Student: A tryptophan on one of the target's helices meets the CDR2 loop of this nanobody. The target is deoxyribose-phosphate aldolase from a Verrucomicrobiota bacterium: MPYTPEAPLGSYIDHTNLRPNATAGDIEKLCTEAIEHQLFAVCLNGCWVQHAWNHLADTDISIATVVGFPLGASDSDSKRYETEVAVDNGANEIDMVMNLGGFIEGDHRYIVREIRDIIEGARRWAGESIIETGYFSDEQIVTA

The starting binder is: EVQLVESGGGLVQAGGSLRLSCVASGISIDYHRLAWYRQPPGNERDWVATIQARLIKYADSVKGRFTVSRDNAKNTLYLQMNSLEPEDTATYYCWDKDNNIWGQGTLVTVSS

Modelled complex:
């Protein structure tokens, strides 16, 4: 497993573009670089998942996207739907930002439900063995 | 045991059609990243098509002539090959990218 839970999204920096102002050309460059260097994955915002898929369909390069990024404060059902759309558009790794407020209040049931909803969204059509779901939290920000 | 088994290959004259099947066992292929590749005699495997969920893409050399489909109830991936040409002669393989499992292949020979 090349992705580790303690690593921030920066572990994909060479092949990550999460800028809100990224263009189609920027995503094409990202994918071209991943092919050229035979990299494991690209990471990008959800609106670019299908575009990247079209560039990578003849490769085994994975497409990771983020859910609830960057704030983590969207409704858990919205994150589930965001996950479903991303998977339908060709993502095979989902990195969800968990709800910081719920975490600070120690609302473990809410956090568990949020994680479960993302997993269910990813499993809806794909099964656990083919979708890698990663989680990262504002824990790293809060505790640092 | 997880297996992919291709079938439906054979000898066909140029201009003909064949339908290949890839039956999965030991796993569900529902929404897996699946592909068809082919290996012409004496050559490397060439990509033919990829299907993932409802997304499908074809190599330029087969676009318009080949169609990929999936029957989740039968756990089977299909490749419908129309307007076959001698250059389509190859062993055809299905690949489950998510499990990195290949089938053993089915030979298609297109005579002129």
């Amino acid at each position: 497993m090349p992705y580790t839970p303690e690593a921030p999204l920066g572990s994909y920096i060479d092949h990550t573009n999460l800028r809100p102002n990224a263009t189609a050309g920027d995503i094409e460059k990202l994918c071209t670089e991943a092919i050229e260097h035979q990299l494991f994955a690209v990471c990008l915002n959800g609106c670019w998942v299908q575009h990247a898929w079209n560039h990578l369909a003849d490769t085994d390069i994975s497409i990771a996207t983020v859910v609830g990024f960057p704030l983590g404060a969207s409704d858990s059902d919205s994150k589930r739907y965001e996950t479903e759309v991303a998977v339908d558009n060709g993502a095979n790794e989902i990195d969800m930002v968990m709800n910081l407020g719920g975490f600070i209040e120690g609302d473990h049931r809410y956090i568990v439900r949020e994680i479960r909803d993302i997993i269910e969204g990813a499993r809806r059509w794909a099964g656990e063995s083919i979708i890698e779901t990663g989680y990262f939290s504002d824990e790293q920000i809060v505790t640092a | 045991e997880v297996q992919l088994v291709e079938s439906g290959g054979g000898l066909v004259q140029a201009g003909g059609s064949l339908r290949l099947s890839c039956v999965a066992s030991g796993i569900s292929i529902d929404y897996h990243r699946l592909a068809w590749y082919r290996q012409p005699p004496g050559n490397e495997r060439d990509w033919v098509a990829t299907i993932q969920a409802r997304l499908i893409k074809y190599a330029d050399s087969v676009k318009g002539r080949f169609t990929v489909s999936r029957d989740n109830a039968k756990n089977t991936l299909y490749l419908q090959m129309n307007s076959l040409e001698p250059e389509d002669t190859a062993t055809y393989y299905c690949w489950d990218k998510d499990n990195n499992i290949w089938g053993q292949g089915t030979l298609v020979t297109v005579s002129s």

Tutor: That tryptophan is W53, numbering each chain sequentially rather than by an antibody scheme. Every structure and outcome here is computed, not measured in a lab.

Student: The binder's T50, in CDR2, rests against the target's A57 and hydrogen-bonds to its backbone. Does T50→Y give better affinity than the starting design has?

Tutor: No, predicted affinity is far poorer, and no reliable binding arrangement emerges. A tyrosine ring is probably too bulky for a spot so near the target's backbone.

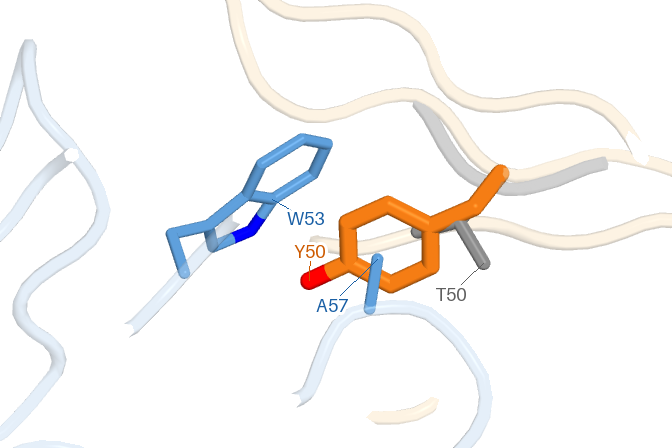
T50→Y laid onto the earlier pose near target W53 and A57, with the old side chain gray, the new one orange and target residues blue. In every panel, a dashed line is a polar contact in that particular model; some don't hold up in repeat predictions, and the text doesn't count them.

Student: Would Y31→I, Q52→M and D98→S make the binder better? Y31 in CDR1 touches target W125 and A126, Q52 in CDR2 hydrogen-bonds to target W53 and G90's backbone, and D98 in CDR3 touches target I130.

Tutor: Probably not; it looks far worse, with no trustworthy pose. Methionine cannot reproduce glutamine's hydrogen bonds, but any of these mutations could be responsible.

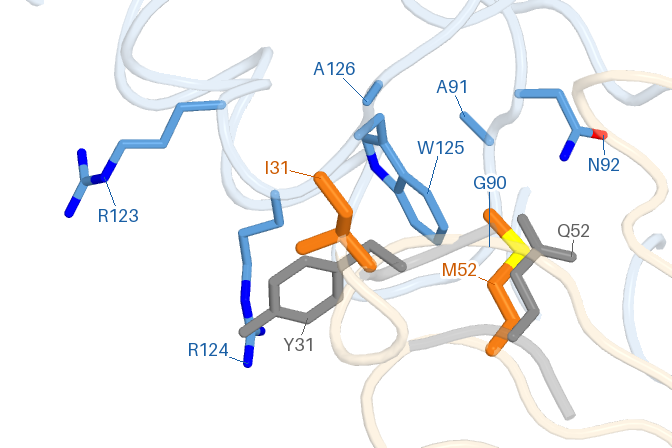
Q52→M and Y31→I near target G90, N92, R124 and W125.

Student: How would Q52→K alone, replacing the amide bonded to target W53 and G90, change engagement?

Tutor: It is predicted to weaken engagement. Lysine still touches both and bonds to target V87's backbone, but the original hydrogen bonds go, as does binder R54's salt bridge to target D88. The spot likely suits an amide, which both donates and accepts hydrogen bonds.

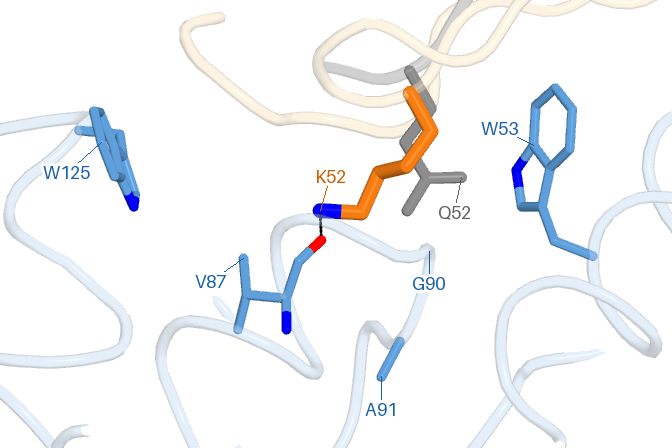
Q52→K among target W53, V87 and G90.

Student: The binder's D30, in CDR1, only grazes target W125. Does D30→L improve affinity?

Tutor: No, modelled affinity is poorer. Leucine does settle against W125, but the salt bridge from binder R54 to target D88 disappears. The added hydrophobic contact apparently fails to offset changes elsewhere.

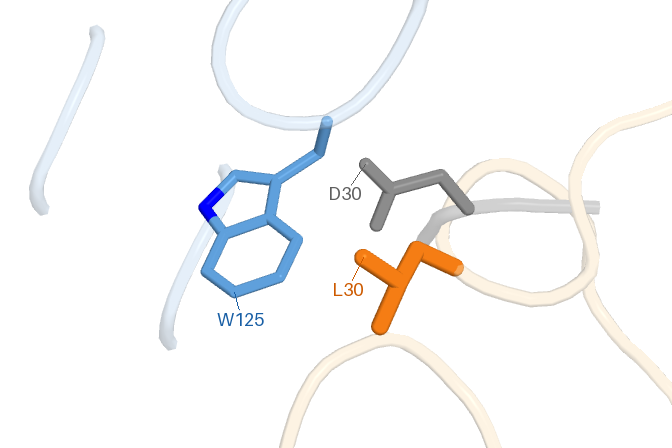
D30→L beside target W125.

Student: Would R33→Y in CDR1, with A53→I and I56→Q in CDR2, make a better binder? R33 touches target N92, A53 touches target W125, and I56 brushes target W53.

Tutor: Probably not; it looks much worse and cannot be placed with confidence. Tyrosine's ring or the larger isoleucine might crowd the interface, though neither is isolated.

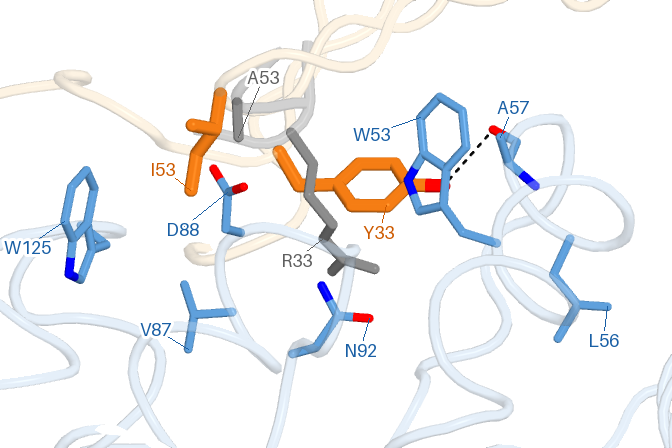
R33→Y and A53→I near target W53, N92 and W125.

Student: How would Y31→F with T50→K change engagement? Y31 lies against target W125 and A126, and T50 against target A57.

Tutor: Predicted engagement weakens sharply, leaving no dependable pose. Lysine may be too long for position 50, but the tyrosine's lost hydroxyl could also matter.

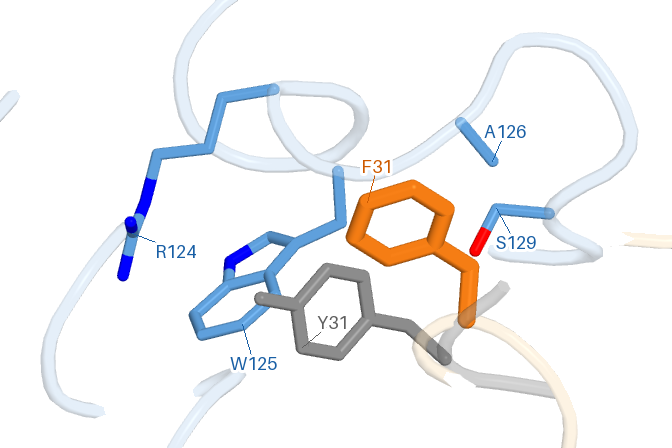
Y31→F near target R124, W125 and A126.

Student: Does T50→Y, at the contact with target A57, give better affinity when joined by K97→Q? K97, in CDR3, hydrogen-bonds to the backbone of target A57 and T59.

Tutor: No, computed affinity is far poorer, with placement uncertain. T50→Y does that alone, so this says little about K97→Q.

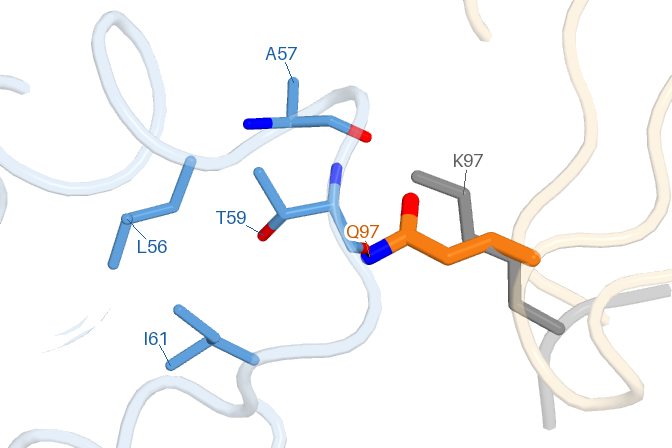
K97→Q near target L56, A57, T59 and I61.

Student: Would T50→N, R54→S and K57→G, all in CDR2, improve the binder? T50 bonds to target A57, and R54 pairs with target D88. K57 lies across target W53 and A57 and bonds to N54's backbone.

Tutor: Probably not; it looks far worse, and no convincing complex forms. Stripping away so much of CDR2's contact surface is a plausible cause. The starting design remains the running best.

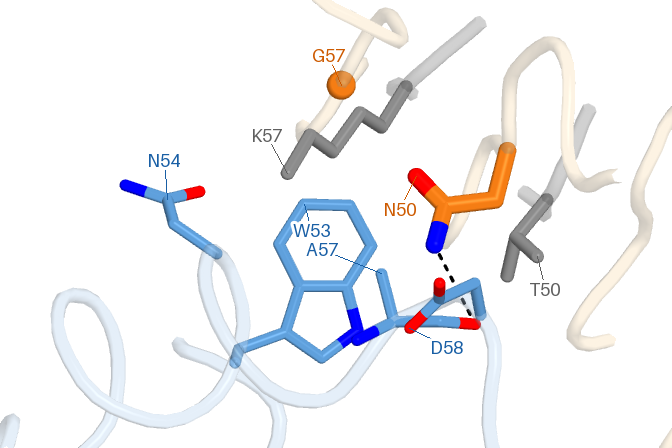
T50→N and K57→G near target W53, N54, A57 and D58.

Student: How would D98→G, removing the side chain that touches target I130, change engagement?

Tutor: It is predicted to strengthen engagement, and becomes the running best. Glycine only skims target E128, but the binder shifts. Its Y31 now hydrogen-bonds to target R124, while H32 and R33 reach the backbone of target A126 and T59, respectively. Binder K97 loses its earlier backbone bonds, and the R54 salt bridge goes, so that bridge seems dispensable. Glycine's flexibility may permit the new fit.

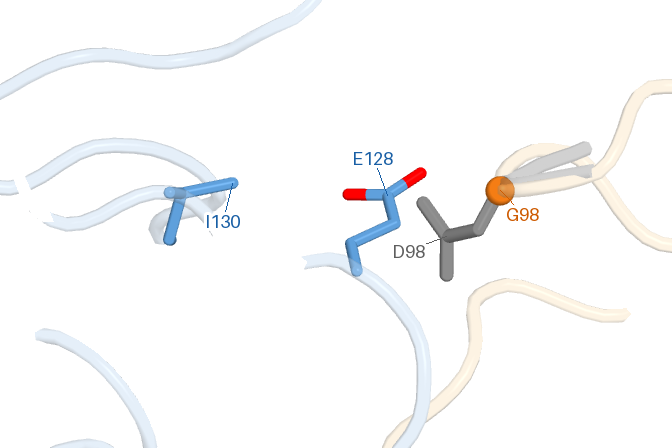
D98→G near target E128 and I130.

Student: Do Y31→F, L55→I and N100→T give better affinity than the running best has? Y31 now bonds to target D88 and R124, and L55 in CDR2 nestles against target Q50, W53 and N89. N100 in CDR3 makes no lasting contact.

Tutor: No, expected affinity is poorer. F31 loses steady contact, I55 no longer reaches target Q50, and T100 stays uninvolved. Binder H32 also loses its bond to target A126. The missing hydroxyl and altered branching are both plausible causes.

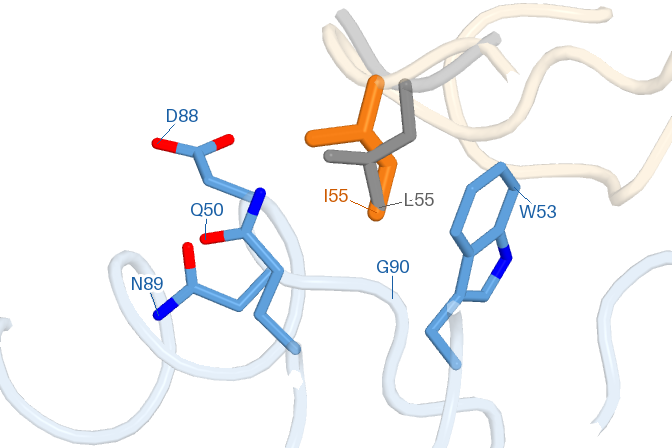
L55→I near target Q50, W53 and N89.

Student: Would L34→T and I56→Q make the binder better? L34 in CDR1 has no stable target contact, and I56 just brushes target W53.

Tutor: Probably, yes, and both carry forward into the running best. T34 stays off the target and Q56 still only brushes W53, so the contacts don't explain the gain.

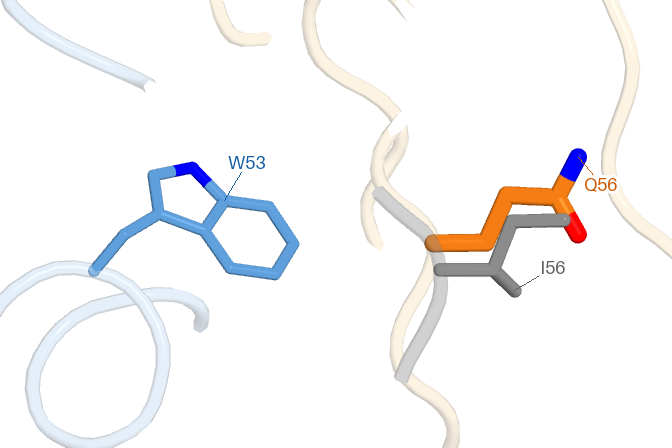
I56→Q beside target W53.

Student: How would K97→H change engagement? K97 now hydrogen-bonds to target S62 and D60's backbone, and forms a salt bridge with target E128.

Tutor: It leaves predicted engagement about unchanged, so lysine stays. Histidine keeps the D60 and S62 bonds without the salt bridge, suggesting that the charge pair adds little.

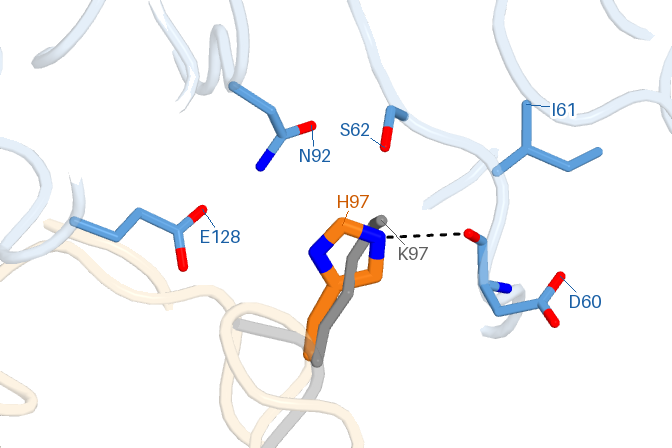
K97→H near target D60, S62 and E128.

Student: Do G26→R, Y31→T and G98→D improve affinity? G26 in CDR1 has no regular contact, Y31 now leans on target V87, and G98 skims target G127 and E128.

Tutor: Yes, predicted affinity is better, and this becomes the running best. T31 touches target V87 and R123 and hydrogen-bonds to R124 and A122's backbone. The restored D98 bonds to target N92 and forms a salt bridge with R124, while R26 only grazes target W125. Binder D30 gains a salt bridge to target R123, and binder H32 a bond to target E128. This polar network likely helps, though no single mutation can take the credit.

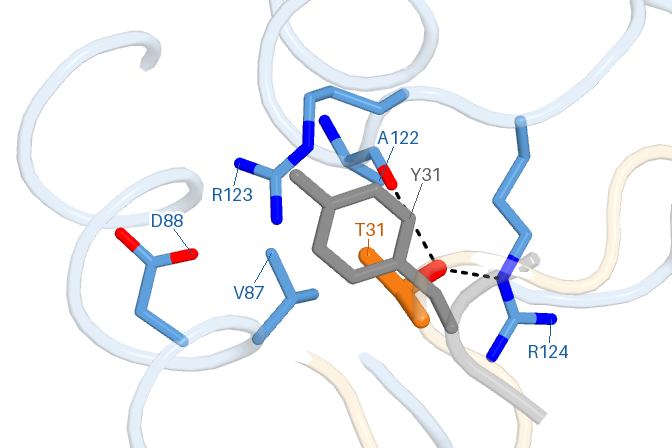
Y31→T near target V87, A122, R123 and R124.

Student: Would T31→Y with K97→H make a better binder? T31 bonds to target A122 and R124, and K97 to target D60 and S62.

Tutor: Probably not; it looks worse. H97 keeps its hydrogen bonds, whereas Y31 touches target V87 and R123 without any. Binder D30, H32 and Q52 lose their links to target R123, E128 and A91, respectively. Since K97→H was about neutral earlier, tyrosine is the likelier cause, perhaps too large for this pose.

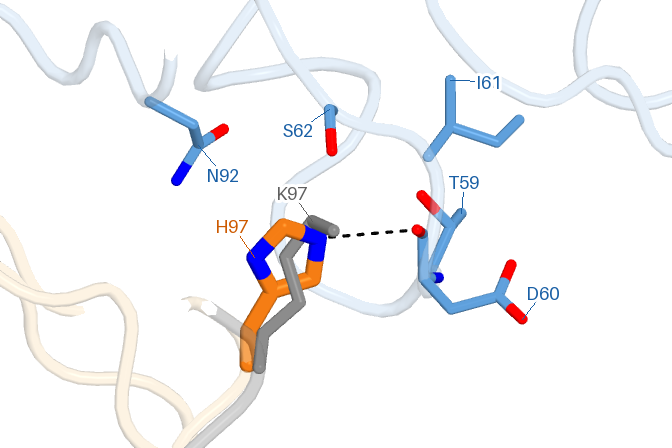
K97→H near target D60, I61, S62 and N92.

Student: The binder's R33 now hydrogen-bonds to target N92 and the backbone of L56, T59 and I61. How would R33→Q change engagement?

Tutor: It is predicted to weaken engagement. Glutamine bonds to target W53 instead, and binder K97 trades target D60 and S62 for the backbone of T59 and I61. Arginine's reach and broad hydrogen-donating tip probably suit that cluster of backbone carbonyls.

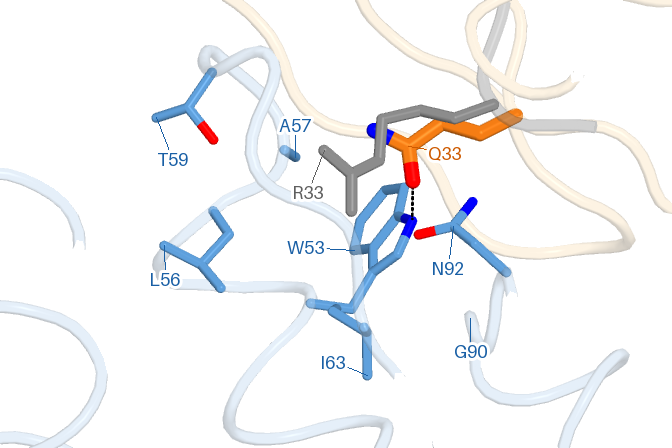
R33→Q near target W53, L56, T59 and N92.

Student: Which design is best overall?

Tutor: The one carrying G26→R, Y31→T, L34→T and I56→Q, with position 98 back to aspartate. It is predicted to bind far better than the start, with a confidently modelled interface: EVQLVESGGGLVQAGGSLRLSCVASRISIDTHRTAWYRQPPGNERDWVATIQARLQKYADSVKGRFTVSRDNAKNTLYLQMNSLEPEDTATYYCWDKDNNIWGQGTLVTVSS

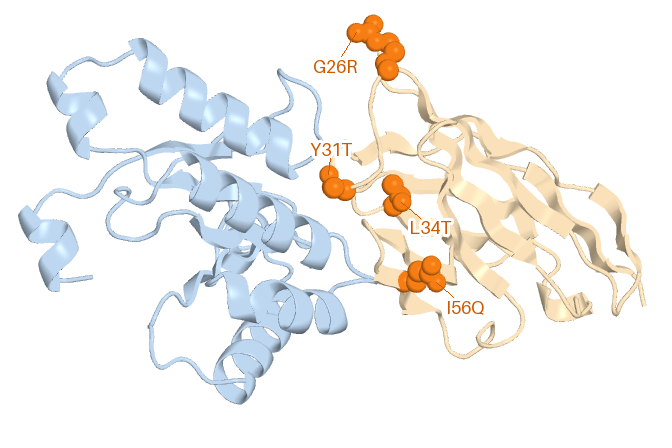
The final complex, with the target pale blue, the binder pale orange and side chains that differ from the start as orange spheres.

Student: What does this target want from a binder?

Tutor: Around target W53 and A57, the predictions favor keeping the binder's CDR2 contacts: a compact threonine at 50, an amide at 52, and leucine at 55 and lysine at 57 lying against the tryptophan. Along the target's L56 to S62 stretch, they favor hydrogen-bond donors, with arginine at binder position 33 and lysine at 97, where histidine may also serve.

At target R123 and R124, they favor a small hydroxyl side chain at binder position 31, supported by aspartates at 30 and 98 and by H32 reaching target E128. That preference depends on context, since glycine at 98 is favored in the starting design.

They argue against bulk at binder position 50, lysine at 52, leucine at 30, a shorter side chain at 33 and, in the final pose, an aromatic ring at 31.